# Side-chain replacements in a minibinder against a DjlA domain protein

The target was the co-chaperone DjlA N-terminal domain-containing protein from Rhodobacterales.

Target sequence: MVDRILALFGGTATEELPEPDARLALGALLVRVAKSDDRYRFSEIQQIDRILALRNALNPIEAAKLRATCEKIEAQAPPTEEFAALIRENVSYTERLGAVQALWQVMLADGIRHENEDALVALIEGTLGVSRADSAAARAEVAGGGA

Starting minibinder: SLSRRLRRFFQRLSKEELFRAFRIVRREKRRARRRGEGTEEFRLLRDANWLLAAVGASRFGDEFDEVLNQ

This is the structural model for those sequences.
């Protein structure tokens, strides 16, 4: 089957294609993570819109539209573990770390602490394959501001 | 990896070629699912289907959304 797809187009893809925009892939994974834990409320889903807006310089209407597209793509995605592997293979470490930094910005700006916030951050770190050290450094930078 | 090579290949397709590829892979995924979700055939088609959906939505936005909803 995969061979049929490749044969339609003359074999293997070249390595020199432009890097794709990672925003949809990362957004779809965030949607999957938010849906996979019944402990998340509607306000936590709205945090996805805030992350998307921050990462992509979007107003709230644009962020909601991007999230809606991410939801449609997420519905097509493999189970979470396999989906995470596809993201790690196709999205650079720098972009994945940037998503974790945006998560910290949204979480720290909230001012309301939920018991599940540490668990959510740890889940996203593990899913994206971002080290605890790099995540902690990103958190410190966000928390310290201009220190 | 094979997923990254497939993604890059799909990014080179014309709109018409991409939409056709998505419909073919989605159909073949559905057929493969009936034969078993634990098969490598199904897993490859599932991954390819998602990569096509992501590339199509990224490149063609609202035009591609109609195909996704089918």
């Amino acid at each position: 089957m995969v061979d049929r797809i490749l044969a339609l187009f003359g074999g293997t893809a070249t390595e020199e294609l432009p890097e794709p925009d990672a925003r949809l892939a990362l957004g779809a994974l965030l949607v999957r993570v938010a849906k996979s834990d019944d402990r998340y409320r509607f306000s936590e889903i709205q945090q996805i819109d805030r992350i998307l807006a921050l990462r992509n310089a979007l107003n709230p209407i644009e962020a909601a539209k991007l999230r809606a597209t991410c939801e449609k793509i997420e519905a097509q995605a493999p189970p979470t573990e396999e989906f995470a592997a596809l993201i790690r293979e196709n999205v650079s470490y720098t972009e994945r770390l940037g998503a974790v930094q945006a998560l910290w910005q949204v979480m720290l700006a909230d001012g309301i602490r939920h018991e599940n916030e540490d668990a959510l951050v740890a889940l996203i770190e593990g899913t994206l394959g971002v080290s605890r050290a790099d995540s902690a450094a990103a958190r410190a930078e966000v928390a310290g501001g201009g220190a | 990896s094979l997923s990254r090579r497939l993604r890059r290949f799909f990014q080179r397709l014309s709109k018409e070629e991409l939409f056709r590829a998505f419909r073919i892979v989605r159909r073949e995924k559905r057929r493969a699912r009936r034969r078993g979700e634990g098969t490598e055939e199904f897993r490859l088609l599932r991954d390819a289907n998602w990569l096509l959906a992501a590339v199509g939505a990224s490149r063609f936005g609202d035009e591609f959304d109609e195909v996704l909803n089918q």

All structures and effects on binding described here came from computation, not from experiment.

## A57S

Binder A57, in helix 3, rested against target I73. Its replacement with serine left performance in silico about level, so the starting sequence remained the working design. S57 only grazed target L24, T69 and I73, suggesting that a small hydroxyl group fitted here but found no useful partner.

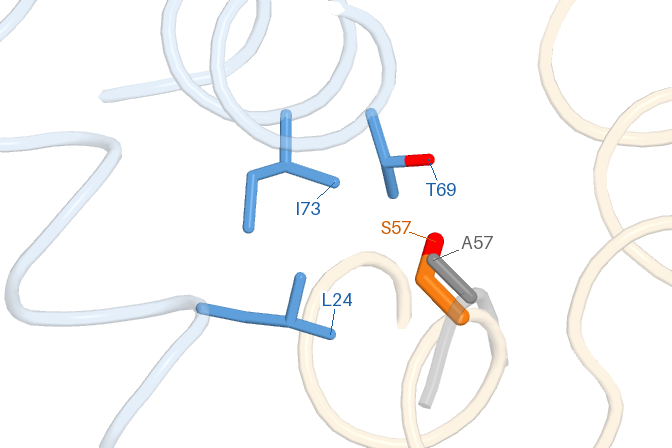
A57S beside target L24, T69 and I73, with the old side chain in gray, the new one in orange and target residues in blue. Here and below, any dashes link polar atoms that lie close in one sampled model; the discussion ignores those that don't recur across predictions.

## R5M, R8P, F9Y and E28K

In binder helix 1, R5 brushed target A13, R8 lay against target L17 and hydrogen-bonded to the E15 backbone, and F9 met target F9 and A13. Binder E28, in helix 2, had no lasting contact.

The mutant underperformed the working design by a wide margin in silico and could not be placed reliably on the target. Proline may have disrupted helix 1, although its effect was not isolated.

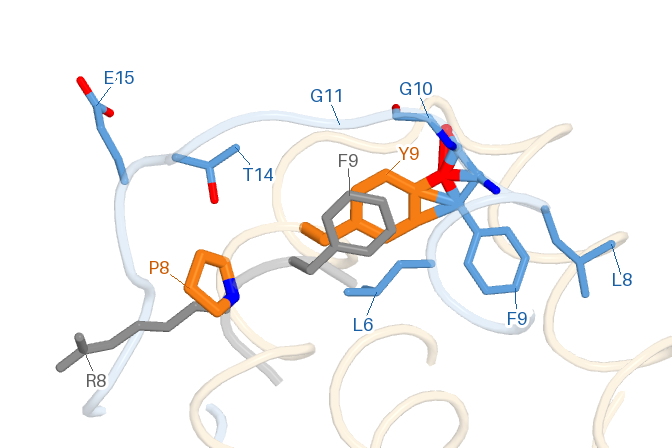
F9Y and R8P near target L6, F9, T14 and E15.

## S3D and F10M

Both replacements lay in helix 1, where S3 hydrogen-bonded to target E89 and N90 and binder F10 had no regular partner. The pair was expected to reduce affinity sharply, and no dependable complex emerged. Aspartate could have been repelled by target E89, but F10M may also have contributed.

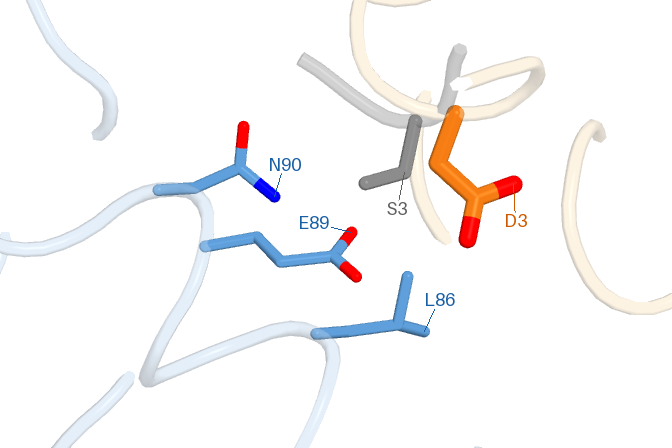
S3D with target L86, E89 and N90.

## N49Q, W50Y, L68E and N69F

In binder helix 3, N49 skimmed target Q76, while W50 sat among target A25, I73, Q76, A77, P78, F83 and L86 and hydrogen-bonded to the I73 backbone. In helix 4, L68 leaned on target K72 and Q76, and binder N69 made no persistent contact.

The mutant roughly matched the working design in silico and was not kept. Q49 gained a hydrogen bond to target Q76, while Y50 retained much of the pocket but lost the backbone bond. E68 disengaged, and F69 settled against target K72 and I73. Elsewhere, binder Q11, I24 and E40 reached target L17, F9 and M1, respectively. Gains and losses may have cancelled.

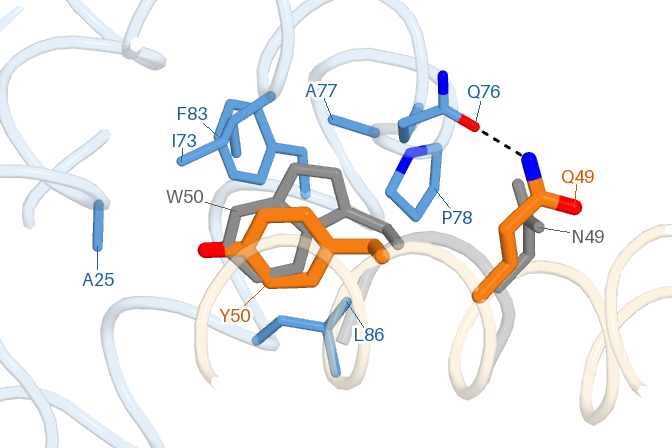
W50Y and N49Q among target I73, Q76, P78, F83 and L86.

## L45F and N69R

Binder L45, in helix 3, lightly touched target I5, whereas N69 in helix 4 lacked a steady partner. This mutant underperformed the working design in silico, and its binding geometry was uncertain. A bulkier ring might have fitted poorly, or arginine might have been repelled by target K72, but neither explanation could be confirmed.

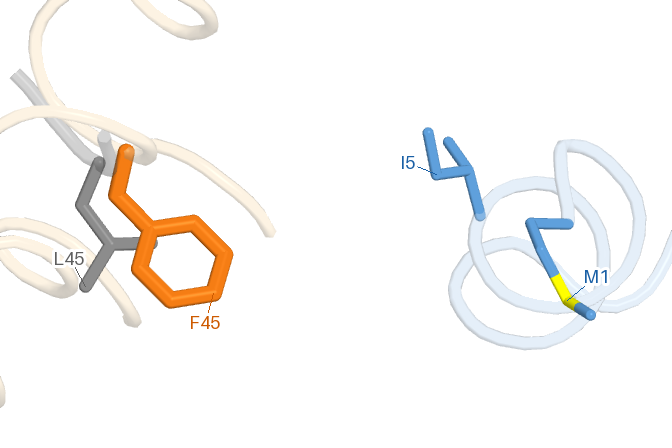
L45F near target M1 and I5.

## L2I and L68E

L2, in binder helix 1, grazed target V2, and L68 in helix 4 lay along target K72 and Q76. Replacing both was expected to reduce affinity. No reliable arrangement was found. Loss of the leucine's nonpolar contact was a plausible cause, since the earlier mutant that tolerated L68E had F69 to cover a similar patch. An effect of L2I remained possible.

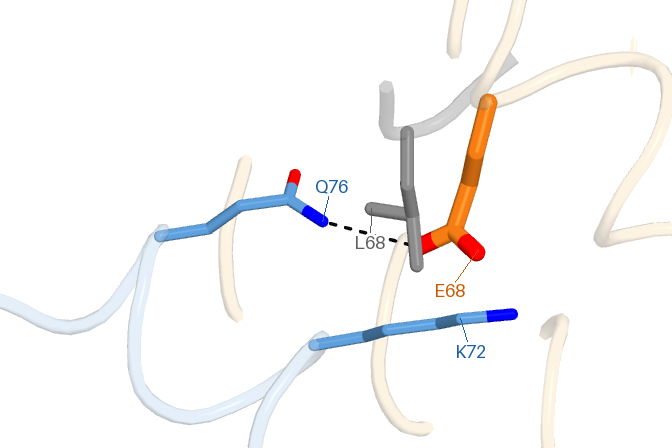
L68E beside target K72 and Q76.

## F9L, L13I, D47T and A57R

Binder F9 in helix 1 contacted target F9 and A13, while binder L13 occupied a loop without a regular partner. In helix 3, D47 met target L86 and A57 met target I73.

The combination underperformed the working design in silico, leaving its contacts unresolved. Arginine may have crowded a site that had accepted alanine and serine, though any of the replacements could have mattered.

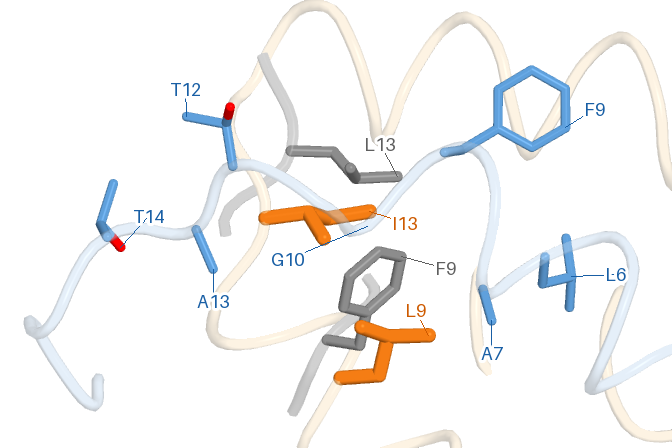
F9L and L13I near target L6, F9, T12 and A13.

## R7Y and R46K

R7, in binder helix 1, pressed against target P20 and N90 and hydrogen-bonded to the N90 backbone. R46, in helix 3, lay against target P78 and E82.

The mutant was expected to reduce affinity greatly and had no well-defined placement. Neither tyrosine nor lysine reproduces the broad, charged hydrogen-bonding group of arginine, which may have been needed at one or both sites.

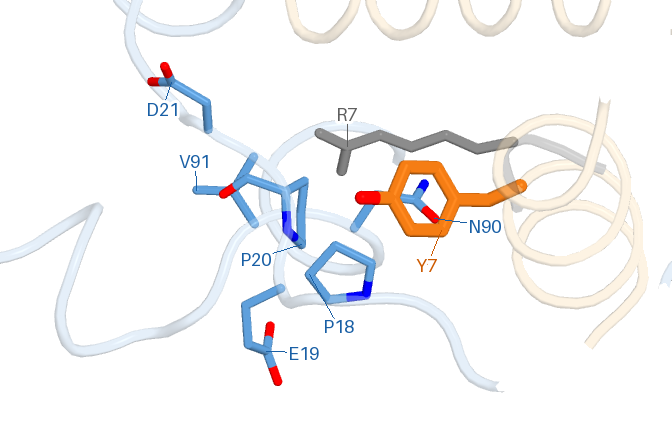
R7Y with target E19, P20, D21 and N90.

## S3Q

This replacement lengthened the helix 1 side chain that hydrogen-bonded to target E89 and N90. It underperformed the working design severely in silico, and the complex could not be modelled with confidence. Glutamine is neutral and can also form hydrogen bonds, so the short reach of serine probably mattered. That reading also fitted the mutant containing S3D.

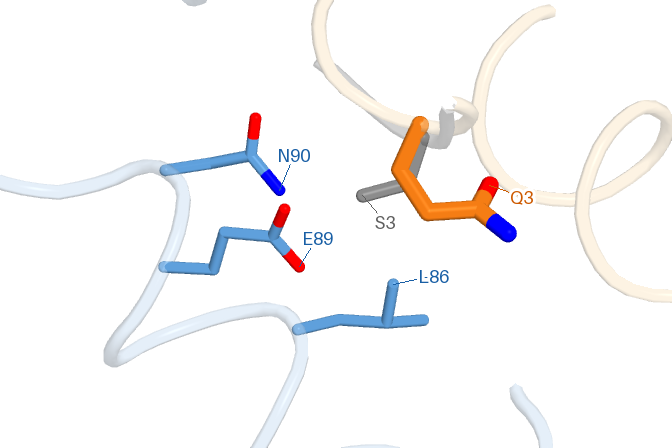
S3Q beside target L86, E89 and N90.

## W50F

W50, in binder helix 3, occupied the pocket of target A25, I73, Q76, A77, P78, F83 and L86, donating a hydrogen bond to the I73 backbone. The phenylalanine mutant outperformed the starting sequence in silico and became the working design.

F50 touched the same residues without the hydrogen bond, and binder V55 gained contact with target D21. The largely nonpolar pocket seemed to suit a compact ring with no polar group. Tyrosine would have added a hydroxyl, though it had been tried only alongside other replacements.

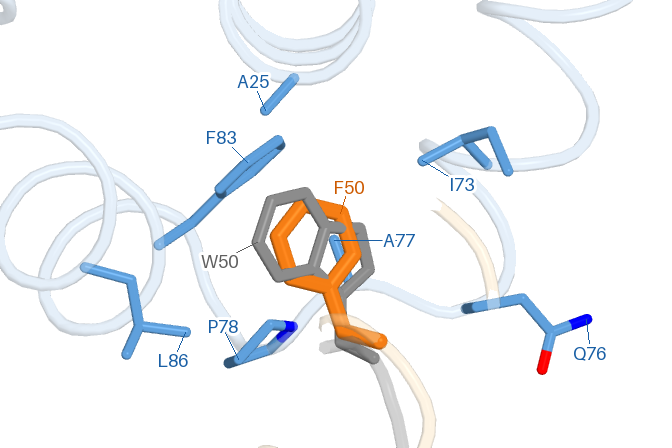
W50F among target A25, I73, Q76, A77, P78, F83 and L86.

## S58L

In the new working design, S58 of helix 3 nestled against target P20 and D21. Leucine there was expected to reduce affinity substantially. Its contacts could not be established, but a large, branched side chain probably lacked room and would have offered nothing to the charge of target D21.

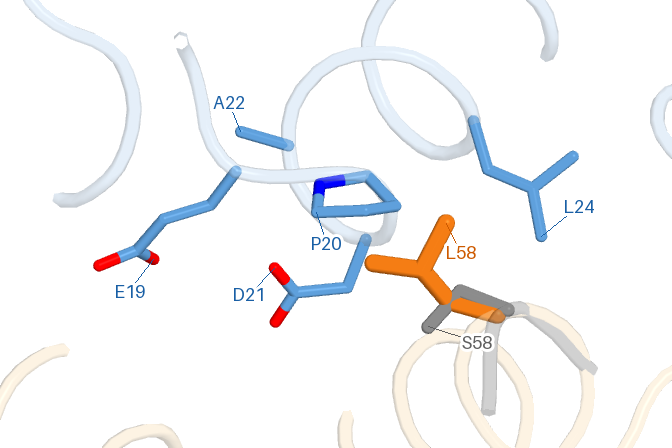
S58L laid onto the earlier design's pose, near target P20, D21 and L24.

## Q11G

Q11, in binder helix 1, hydrogen-bonded to target E19 and D21. The glycine mutant underperformed the working design in silico. G11 kept no steady contact with the target. Removing the side chain altogether may have both left this acidic patch less well matched and loosened the helix, since glycine favors a flexible backbone.

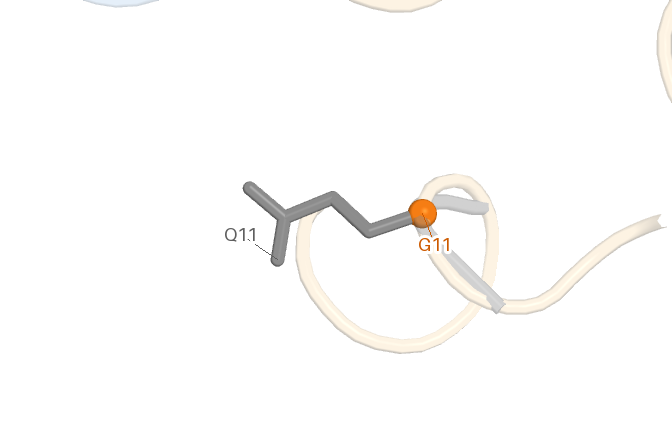
Q11G, with the old binder laid onto the new pose and no target residue near enough to draw.

## D47T, F50W, A53V and A57R

All four sites lay in binder helix 3. D47 touched target L86, F50 filled the nonpolar pocket, A53 met target Q76, and A57 skimmed target L24, T69 and I73.

The mutant heavily underperformed the working design in silico and yielded no trustworthy structure. It undid the favorable W50F replacement, and larger residues at 53 and 57 may have held the helix away from the target. D47T and A57R had again appeared together, so their effects remained inseparable.

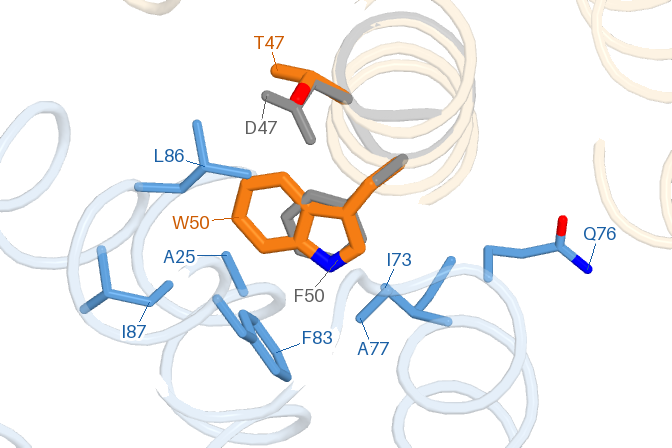
F50W and D47T laid onto the earlier design's pose, with target I73, Q76, F83 and L86.

## Q11N and D47R

Q11 in binder helix 1 formed hydrogen bonds with target E19 and D21, and D47 in helix 3 rested on target L86. Together, the replacements were expected to enhance affinity greatly, and both entered the working design.

R47 formed a salt bridge with target E82 while retaining contact with L86. N11 only brushed its target partners, binder R7 lost its bond to the target N90 backbone, and F50 lost contact with target A25. Reversing the charge near E82 was the likeliest source of the gain, although D47R was never tested alone.

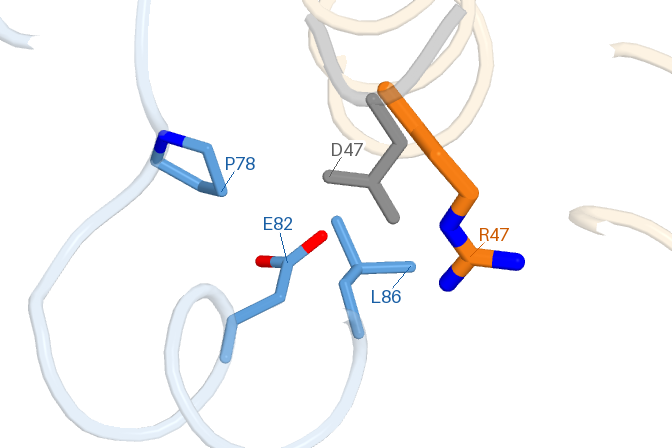
D47R with target P78, E82 and L86.

## E17R, A57S, L68M and N69S

Binder E17, in helix 2, had no stable contact, and A57 in helix 3 grazed target L24, T69 and I73. In helix 4, L68 now only skimmed target K72, I73 and Q76, and N69 just reached target K72.

The mutant outperformed the working design in silico, and all four replacements were carried forward. M68 sat more fully against target K72, I73 and Q76, and binder D65 gained a hydrogen bond to target T69. S57 and S69 remained marginal contacts, and R17 found no partner. Flexible methionine may have followed the surface better, while E17R might have helped through overall charge, but neither effect was isolated.

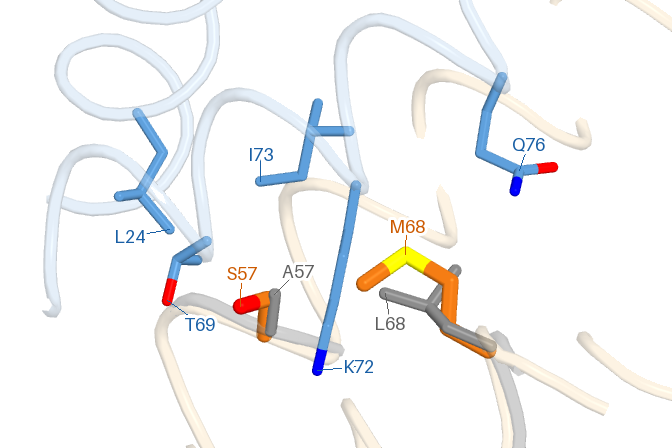
L68M and A57S near target L24, T69, K72, I73 and Q76.

## N49F

By this stage N49, in binder helix 3, hydrogen-bonded to target Q76. Phenylalanine was expected to reduce affinity markedly, and the mutant's position on the target was unresolved. The ring could not supply that bond and may have crowded the site. Glutamine had made such a bond in an earlier mutant, consistent with a preference for an amide.

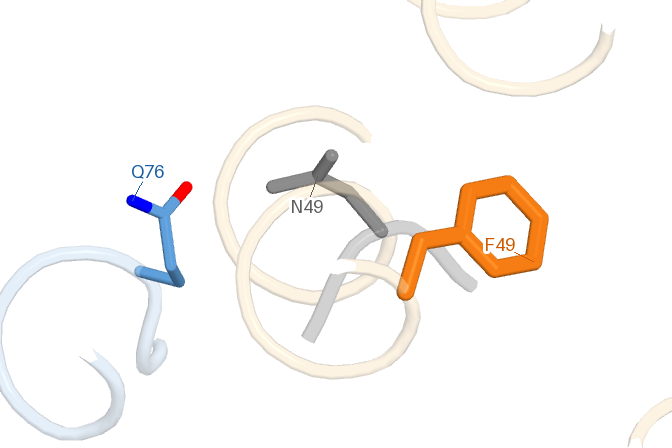
N49F laid onto the earlier design's pose, beside target Q76.

## R4H and D65S

R4, in binder helix 1, made glancing contact with target E89 and N90, while D65 in helix 4 hydrogen-bonded to target T69. Predicted affinity was essentially unchanged, and the working design was retained.

H4 touched target L17 and hydrogen-bonded to N90 and the E89 backbone, while S65 bonded to target K72. Binder R7 exchanged its salt bridge with target E19 for a bond to the P18 backbone. Binder R8 and N11 gained contact with target L17 and P18, respectively, but M68 lost target Q76. The interface seemed to have traded contacts of similar worth.

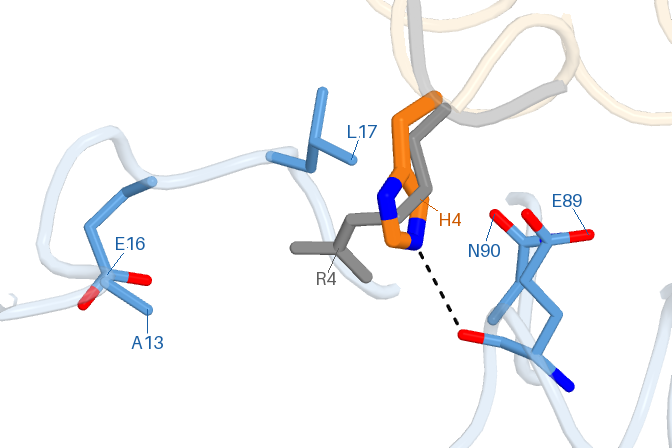
R4H with target L17, E89 and N90.

## The resulting design

The best design carried Q11N, E17R, D47R, W50F, A57S, L68M and N69S. It far outperformed the starting sequence in silico, and its interface was predicted with confidence.

Final minibinder: SLSRRLRRFFNRLSKERLFRAFRIVRREKRRARRRGEGTEEFRLLRRANFLLAAVGSSRFGDEFDEVMSQ

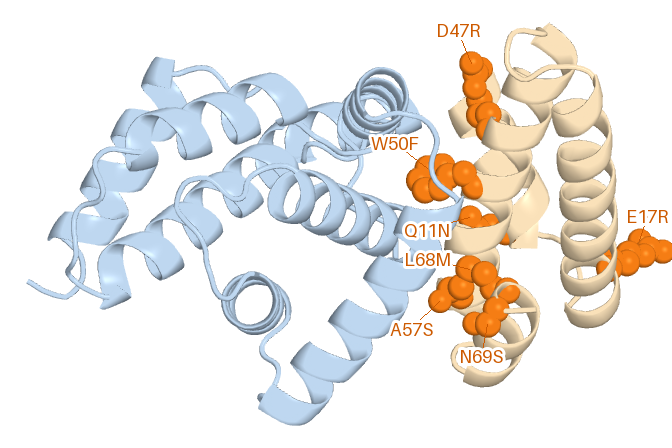
The whole final complex, with the target in pale blue, the binder in pale orange and side chains that differ from the start as orange spheres.

## What the target wanted from a binder

The predictions favored an interface centered on binder helix 3, with phenylalanine at 50 in the pocket lined by target I73, A77, P78, F83 and L86. Around it, arginines at 46 and 47 paired with target E82, and an amide at 49 bonded to target Q76. Small residues at 53, 54, 57 and 58 appeared to let the helix lie close.

On helix 1, the favored residues were serine at 3, bonding to target E89 and N90, and arginine at 7, reaching target E19, D21 and N90. On helix 4, methionine at 68 covered target K72, I73 and Q76, while aspartates at 62 and 65 met target K65 and T69, respectively. Serine at 65 was tolerated alongside R4H.

Single replacements argued against glutamine at binder position 3, glycine at 11, and bulky nonpolar side chains at 49 or 58. With less certainty, because they came in combinations, the predictions also disfavored aspartate at 3, proline in helix 1, threonine at 47 with arginine at 57, and losing the arginines at 7 and 46 together.